The target is the tail terminator from Caudoviricetes.

Target sequence: MTLPDIELLIEQHLSDAVYTDTALPEPPWDDIYPMAVYNRLPAGGVDPDGLADRALVGFLIIGEDRHKAQEAAREVADLMLNDGFAYEIHHDGRDWLIENVEQVSGGANELDVNPDNRFVELSFWVTVSLRF

Starting binder sequence: PSFSEMLLMLVEKMREAGIEPSEEQEEIVEQMVEQGVIKEEVTLRVLRYIVEEENPPEFYLIVMLVYLILRFRLMQ

The predicted pose of the binder on its target:
Amino acid sequence: MTLPDIELLIEQHLSDAVYTDTALPEPPWDDIYPMAVYNRLPAGGVDPDGLADRALVGFLIIGEDRHKAQEAAREVADLMLNDGFAYEIHHDGRDWLIENVEQVSGGANELDVNPDNRFVELSFWVTVSLRF
Amino acid sequence: PSFSEMLLMLVEKMREAGIEPSEEQEEIVEQMVEQGVIKEEVTLRVLRYIVEEENPPEFYLIVMLVYLILRFRLMQ
Repeated sequence: MTLPDIELLIEQHLSDAVYTDTALPEPPWDDIYPMAVYNRLPAGGVDPDGLADRALVGFLIIGEDRHKAQEAAREVADLMLNDGFAYEIHHDGRDWLIENVEQVSGGANELDVNPDNRFVELSFWVTVSLRF
Repeated sequence: PSFSEMLLMLVEKMREAGIEPSEEQEEIVEQMVEQGVIKEEVTLRVLRYIVEEENPPEFYLIVMLVYLILRFRLMQ
């Protein structure tokens, strides 16, 4: 039995709204902005029973200016936290549920070289569990 | 060129553009150079593209450094 790929689920959920990938795309970026680059972080993990997977996912949201970066960050958060993401997944002969998505308060420090605040950092806990 | 060589070229181009990394950023860059742990092929291609460009947009330099630092911290 394999677990659903949480990074893939996120990409499928967000990609119609904003460029979404686990790595920065090859430049030029001018026609791509806004961009949501994310990774599953080395926290959380699979429960001992193999019935749930809890992933901490970190995003870097990049815009062509501050306003567009902030708008994209709000859209990503809205999509991640709204009921449209809480759906059933059929995977490996079993049914799974995106049971919970929870935004983490506080984030990584903004860097001094972000003069126009053109990027936003977001983090979420995403839980996928076996449906009984 | 290696990841460490390209990272040092990135910082050099930032300074040539008048963008000075913070003291904390420079410490992290030193750790990344010594450890050389970023091996993801897609990320290396993007880094190479940026550092081989004679006049890369300043924002590309900034985003690349921020992204690499975040990736390095996630690996720790």

None of these binders has been made or tested; all structures and binding effects are predictions.

The first candidate adds I19K, E40D and V66A to the starting binder, which serves as the baseline. After these edits, the binder is predicted to hold the target more loosely. Its V66, in helix 4, rests on target L60 and F119, whereas the shorter alanine packs only against F119. Loop positions 19 and 40 at most graze the target before or after. Lost hydrophobic packing is a plausible cause, although the three edits cannot be separated.

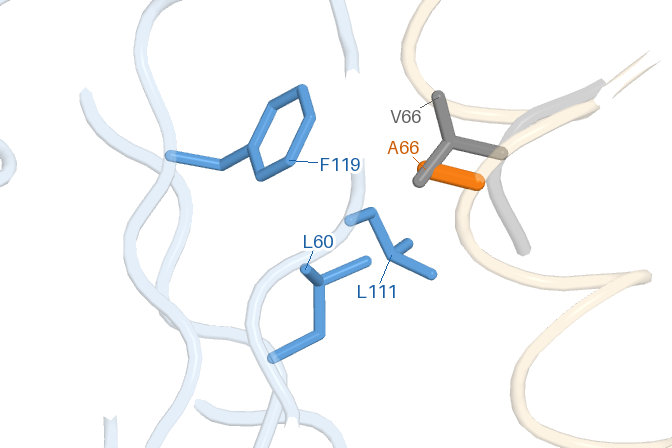
V66A beside target L60, L111 and F119, with the old side chain in gray, the new one in orange and target residues in blue. Here and below, any dashes link polar atoms that lie close in one sampled model; the text follows the consensus of the predictions, so the two can differ.

V46L in binder helix 3 is expected to lower affinity. Valine fits against L24, E26 and P27 in a target loop. Leucine gives up E26, and binder I50 loses its contact with target P27. Both side chains are hydrophobic, which suggests that shape matters here.

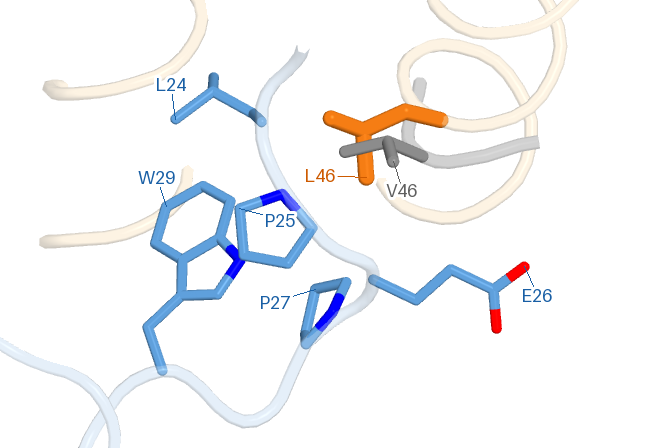
V46L beside target L24, E26 and P27.

The I62V variant keeps its predicted affinity. Though a carbon shorter, valine at this helix 4 position still reaches target V113 and F119, which may explain the tolerance. A tie, like a loss, leaves the baseline unchanged.

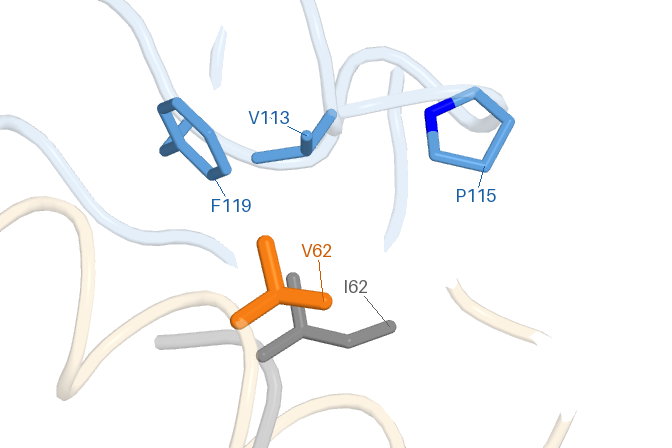
I62V beside target V113, P115 and F119.

Together, V63L, Y67W and L74S in helix 4 seem to hurt modelled binding severely. In the baseline, V63 meets target L24, W29 and I62, and L74 meets target L41. Binder Y67 lies against target L24 and V37 and hydrogen-bonds to the backbone of T22. The candidate cannot be placed reliably on the target, so its contacts are unknown and no single edit can be blamed.

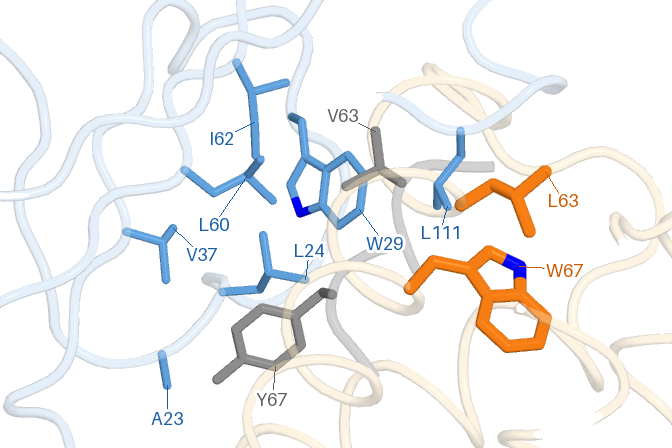
Y67W and V63L, laid onto the baseline's pose, near target L24, W29, V37 and I62.

Modelling of Q25I places it level with the baseline. At this helix 2 position, both side chains lean on target L111 and V113, and the more hydrophobic one brings no evident advantage.

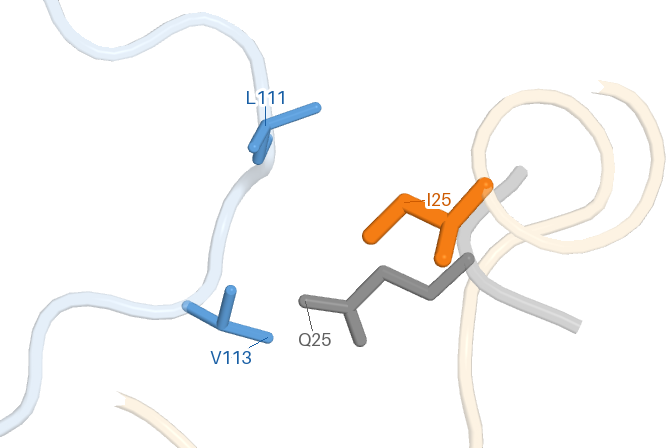
Q25I beside target L111 and V113.

After S22R, R45N and L70K, the binder is predicted to hold on about as tightly as the baseline does. In helix 3, N45 loses the salt bridge that arginine makes with target E26. In helix 4, K70 forms one with target E121 while still packing against L60. The loop residue R22 only brushes the target, and binder E24 comes near the like-charged target D112. These gains and losses may cancel.

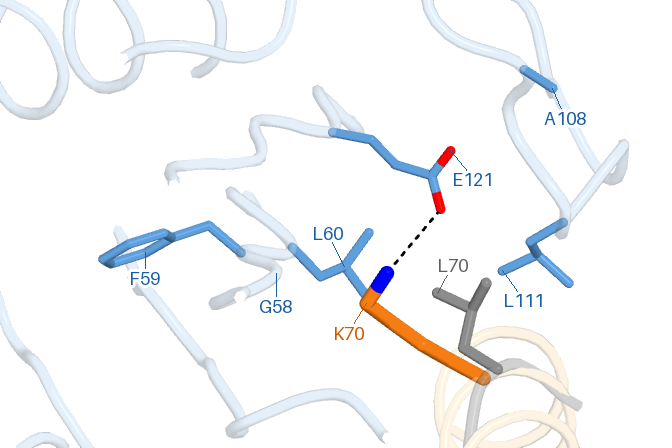
L70K beside target L60 and E121.

S22Y, Y49S and Y60F are together expected to lower affinity. Binder Y22 gains a contact with target P115, but the small S49 in helix 3 nearly loses target P27. In helix 4, F60 keeps a ring against target P27, P28 and W29, yet has no hydroxyl to bond with the W29 backbone. The losses along this target loop may outweigh the gains.

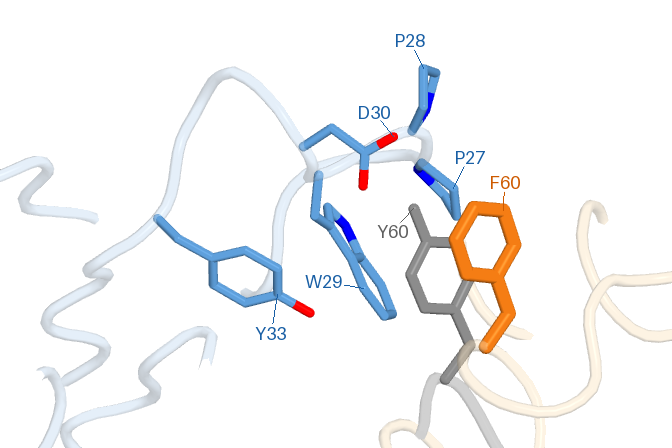
Y60F beside target P27, P28 and W29.

The variant with I50N, Y60V and V63M loses predicted affinity. Binder positions 50 and 60 both give up target W29, and the polar N50 scarcely reaches target P27. Binder M63 keeps target W29 but trades L24 and I62 for F119. The pose shifts, and the salt bridge from binder R45 to target E26 breaks. Thinner packing on the target's proline-rich loop is a possible cause.

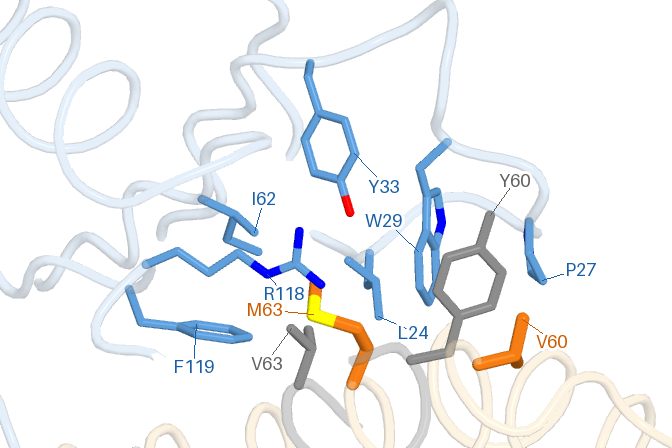
V63M and Y60V near target L24, P27, W29 and F119.

V63F seems not to matter for modelled binding. The ring retains valine's partners and adds target R118 and F119. However, the binder shifts, and its I50 leaves target P27 and W29, so the extra packing appears to be offset elsewhere.

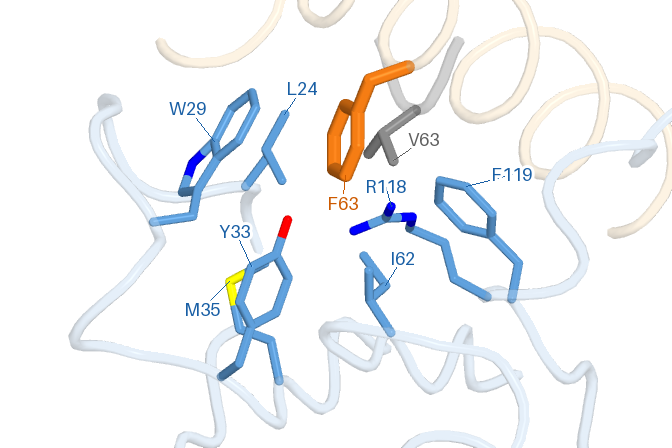
V63F among target L24, W29, I62, R118 and F119.

The prediction for E20F puts it on a par with the baseline. Neither side chain at this binder loop position makes lasting contact with the target, so the ring has nothing to pack against there.

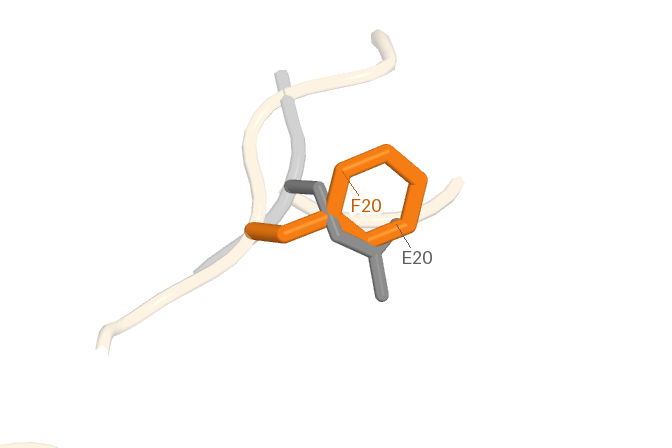
E20F, with no target residue close enough to be drawn.

After R45P, the binder is predicted to grip more loosely than the baseline. The salt bridge to target E26 disappears, but the earlier candidate containing R45N loses it too and ties. That candidate's other edits may compensate, or proline, which lacks a backbone NH, may additionally disturb helix 3.

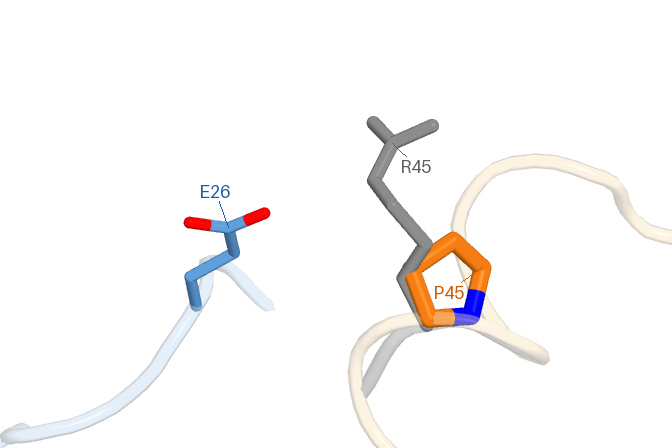
R45P beside target E26.

F59D in binder helix 4 is expected to raise affinity greatly. Phenylalanine lies against target Y33, I62, R118 and F119. Aspartate instead accepts a hydrogen bond from Y33 and forms a salt bridge with R118, and a carboxylate probably suits that hydroxyl and positive charge better than a ring does. The pose also shifts: binder S22 gains a hydrogen bond to the backbone of target D112, while binder Y60 loses its bond to target W29. This candidate becomes the baseline.

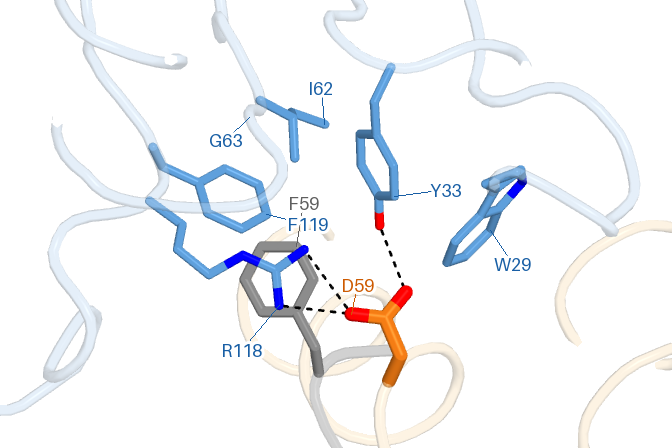
F59D among target Y33, I62, R118 and F119.

The I28Q variant retains the predicted affinity of the new baseline and is set aside. Both residues only skim target V113 from helix 2, so there is presumably little packing to lose.

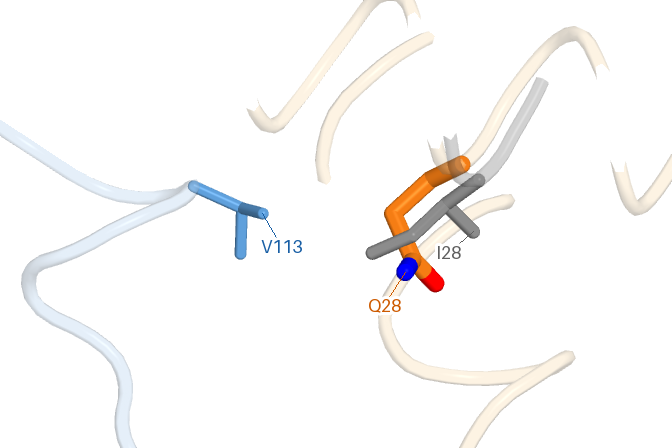
I28Q beside target V113.

Y67A, L70G and R71S together seem to weaken modelled binding sharply. In the baseline, Y67 covers target L24, V37, L60 and F119, and binder L70 shares the last two. Alanine keeps only L24, and glycine has no stable contact. Binder position 71 is marginal either way. Stripping helix 4 of its packing on the target's strands probably explains much of the loss, and glycine may also loosen the helix.

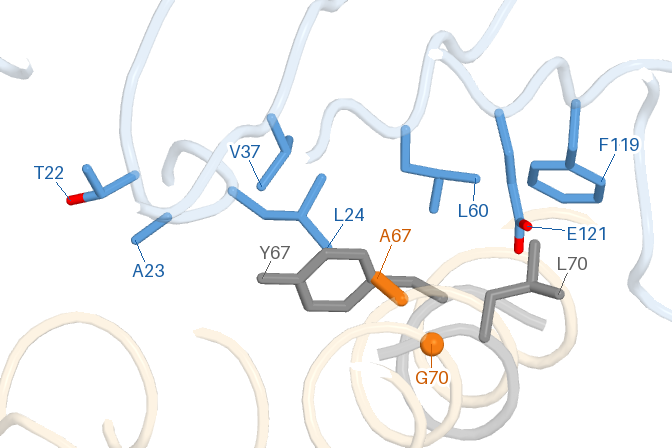
Y67A and L70G near target L24, V37, L60 and F119.

Modelling of V63Y places it far below the baseline. Valine touches target W29 and F119. Tyrosine also reaches target Y33, I62 and R118, and hydrogen-bonds to R118 and the G63 backbone. Meanwhile, binder D59 loses both its hydrogen bond and its salt bridge. Since phenylalanine is tolerated here before D59 is introduced, the likely trouble is competition for aspartate's partners rather than ring size alone.

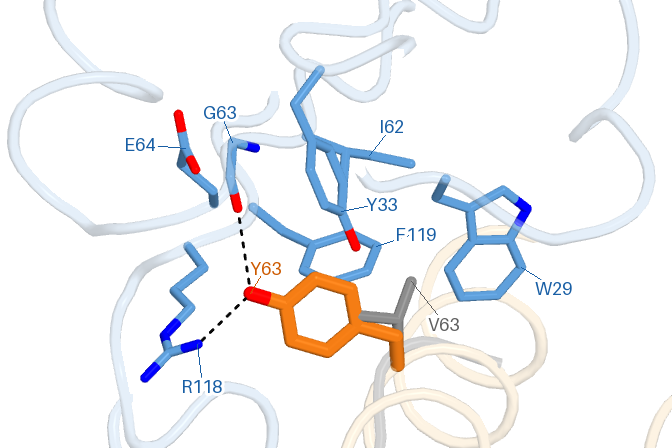
V63Y among target W29, Y33, G63 and R118.

After L70W, the binder is predicted to hold the target more tightly. Leucine contacts target L60 and F119, whereas tryptophan spreads across target V37, Y38, G58, F59, L60 and E121. Its broad, flat ring seems well matched to this surface of strands. Binder Y60 also regains its hydrogen bond to target W29. L70W joins F59D in the baseline.

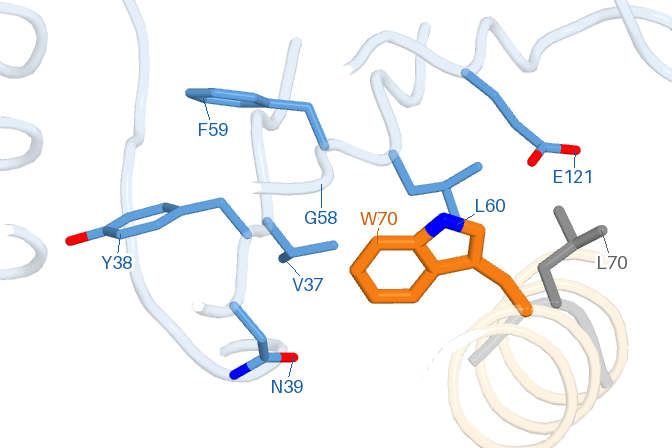
L70W beside target V37, Y38, G58, F59, L60 and E121.

V42R, Y49F and L74G are together expected to raise affinity. In helix 3, V42 hardly reaches the target, but arginine lies on target A23 and forms a salt bridge with D21. Binder F49 keeps a ring on target P27, while G74 gives up most of leucine's contact with target L41. The new charge pair is a plausible source of the gain, though no candidate isolates it. All three edits enter the baseline.

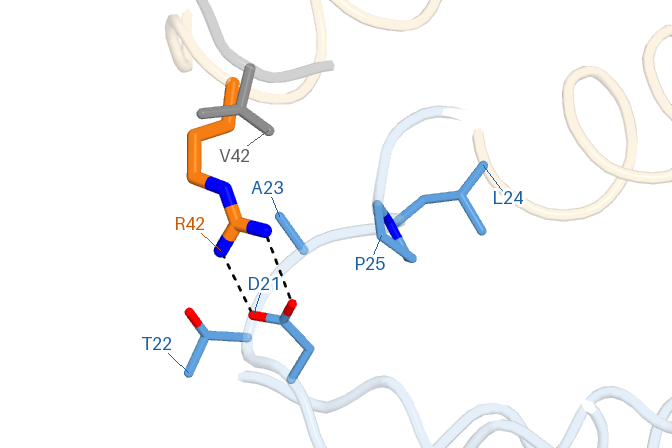
V42R beside target D21, A23 and L24.

The variant with F49M, V63I and M64L keeps its predicted affinity. Binder M49 adds target E26, and I63 adds target Y33 and R118, but L64 nearly loses target L24. Binder Y60 gains hydrogen bonds to target W29 and D30, while D59 loses its bond to target Y33. The changes appear to balance, and the edits are not carried forward.

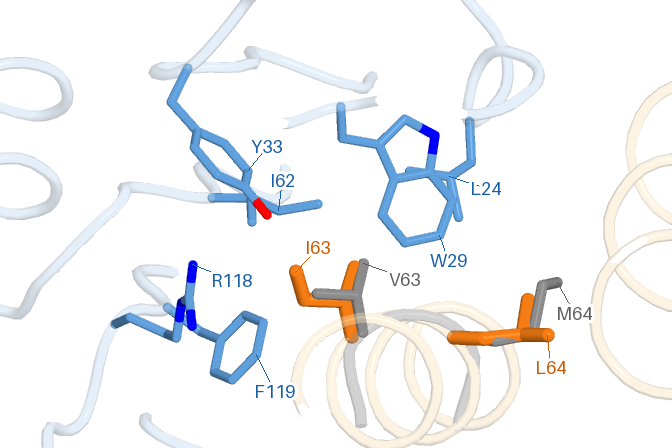
V63I and M64L near target L24, W29, Y33 and R118.

The best design overall carries V42R, Y49F, F59D, L70W and L74G. It is predicted to bind far better than the starting binder, and its interface is modelled with confidence.

Final binder sequence: PSFSEMLLMLVEKMREAGIEPSEEQEEIVEQMVEQGVIKEERTLRVLRFIVEEENPPEDYLIVMLVYLIWRFRGMQ

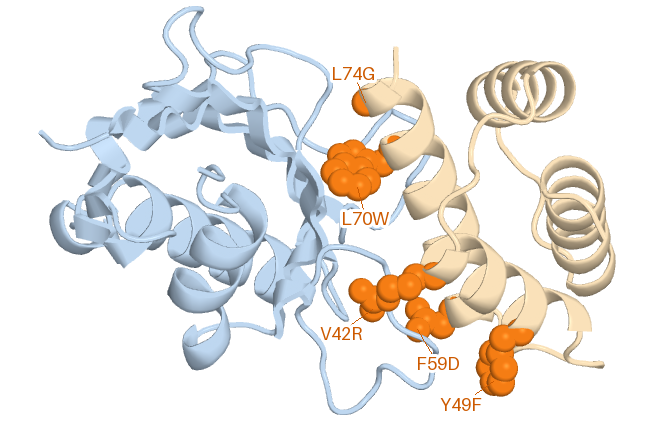
The final complex, with the target in pale blue, the binder in pale orange and side chains that differ from the start as orange spheres.

Against this target, the predictions favor a binder whose helix 4 combines a charge pair with broad hydrophobic packing. The clearest preferences are aspartate at position 59, facing target Y33 and R118, and tryptophan at 70, over the strands around target V37 and L60. Between them, the favored design has a compact hydrophobic residue at 63, valine at 66 and tyrosine at 67, though support for the last two comes from combined edits.

Along the target's proline-rich loop, the predictions favor valine over leucine at binder position 46. Combined edits also point, less firmly, to hydrophobic side chains at 49 and 50, tyrosine at 60, and arginine at 42 within reach of target D21. Binder positions 20, 25, 28 and 62 tolerate the edits tried. The predictions argue against proline at 45, tyrosine at 63 alongside D59, and shrinking the side chains that cover target L60 and W29.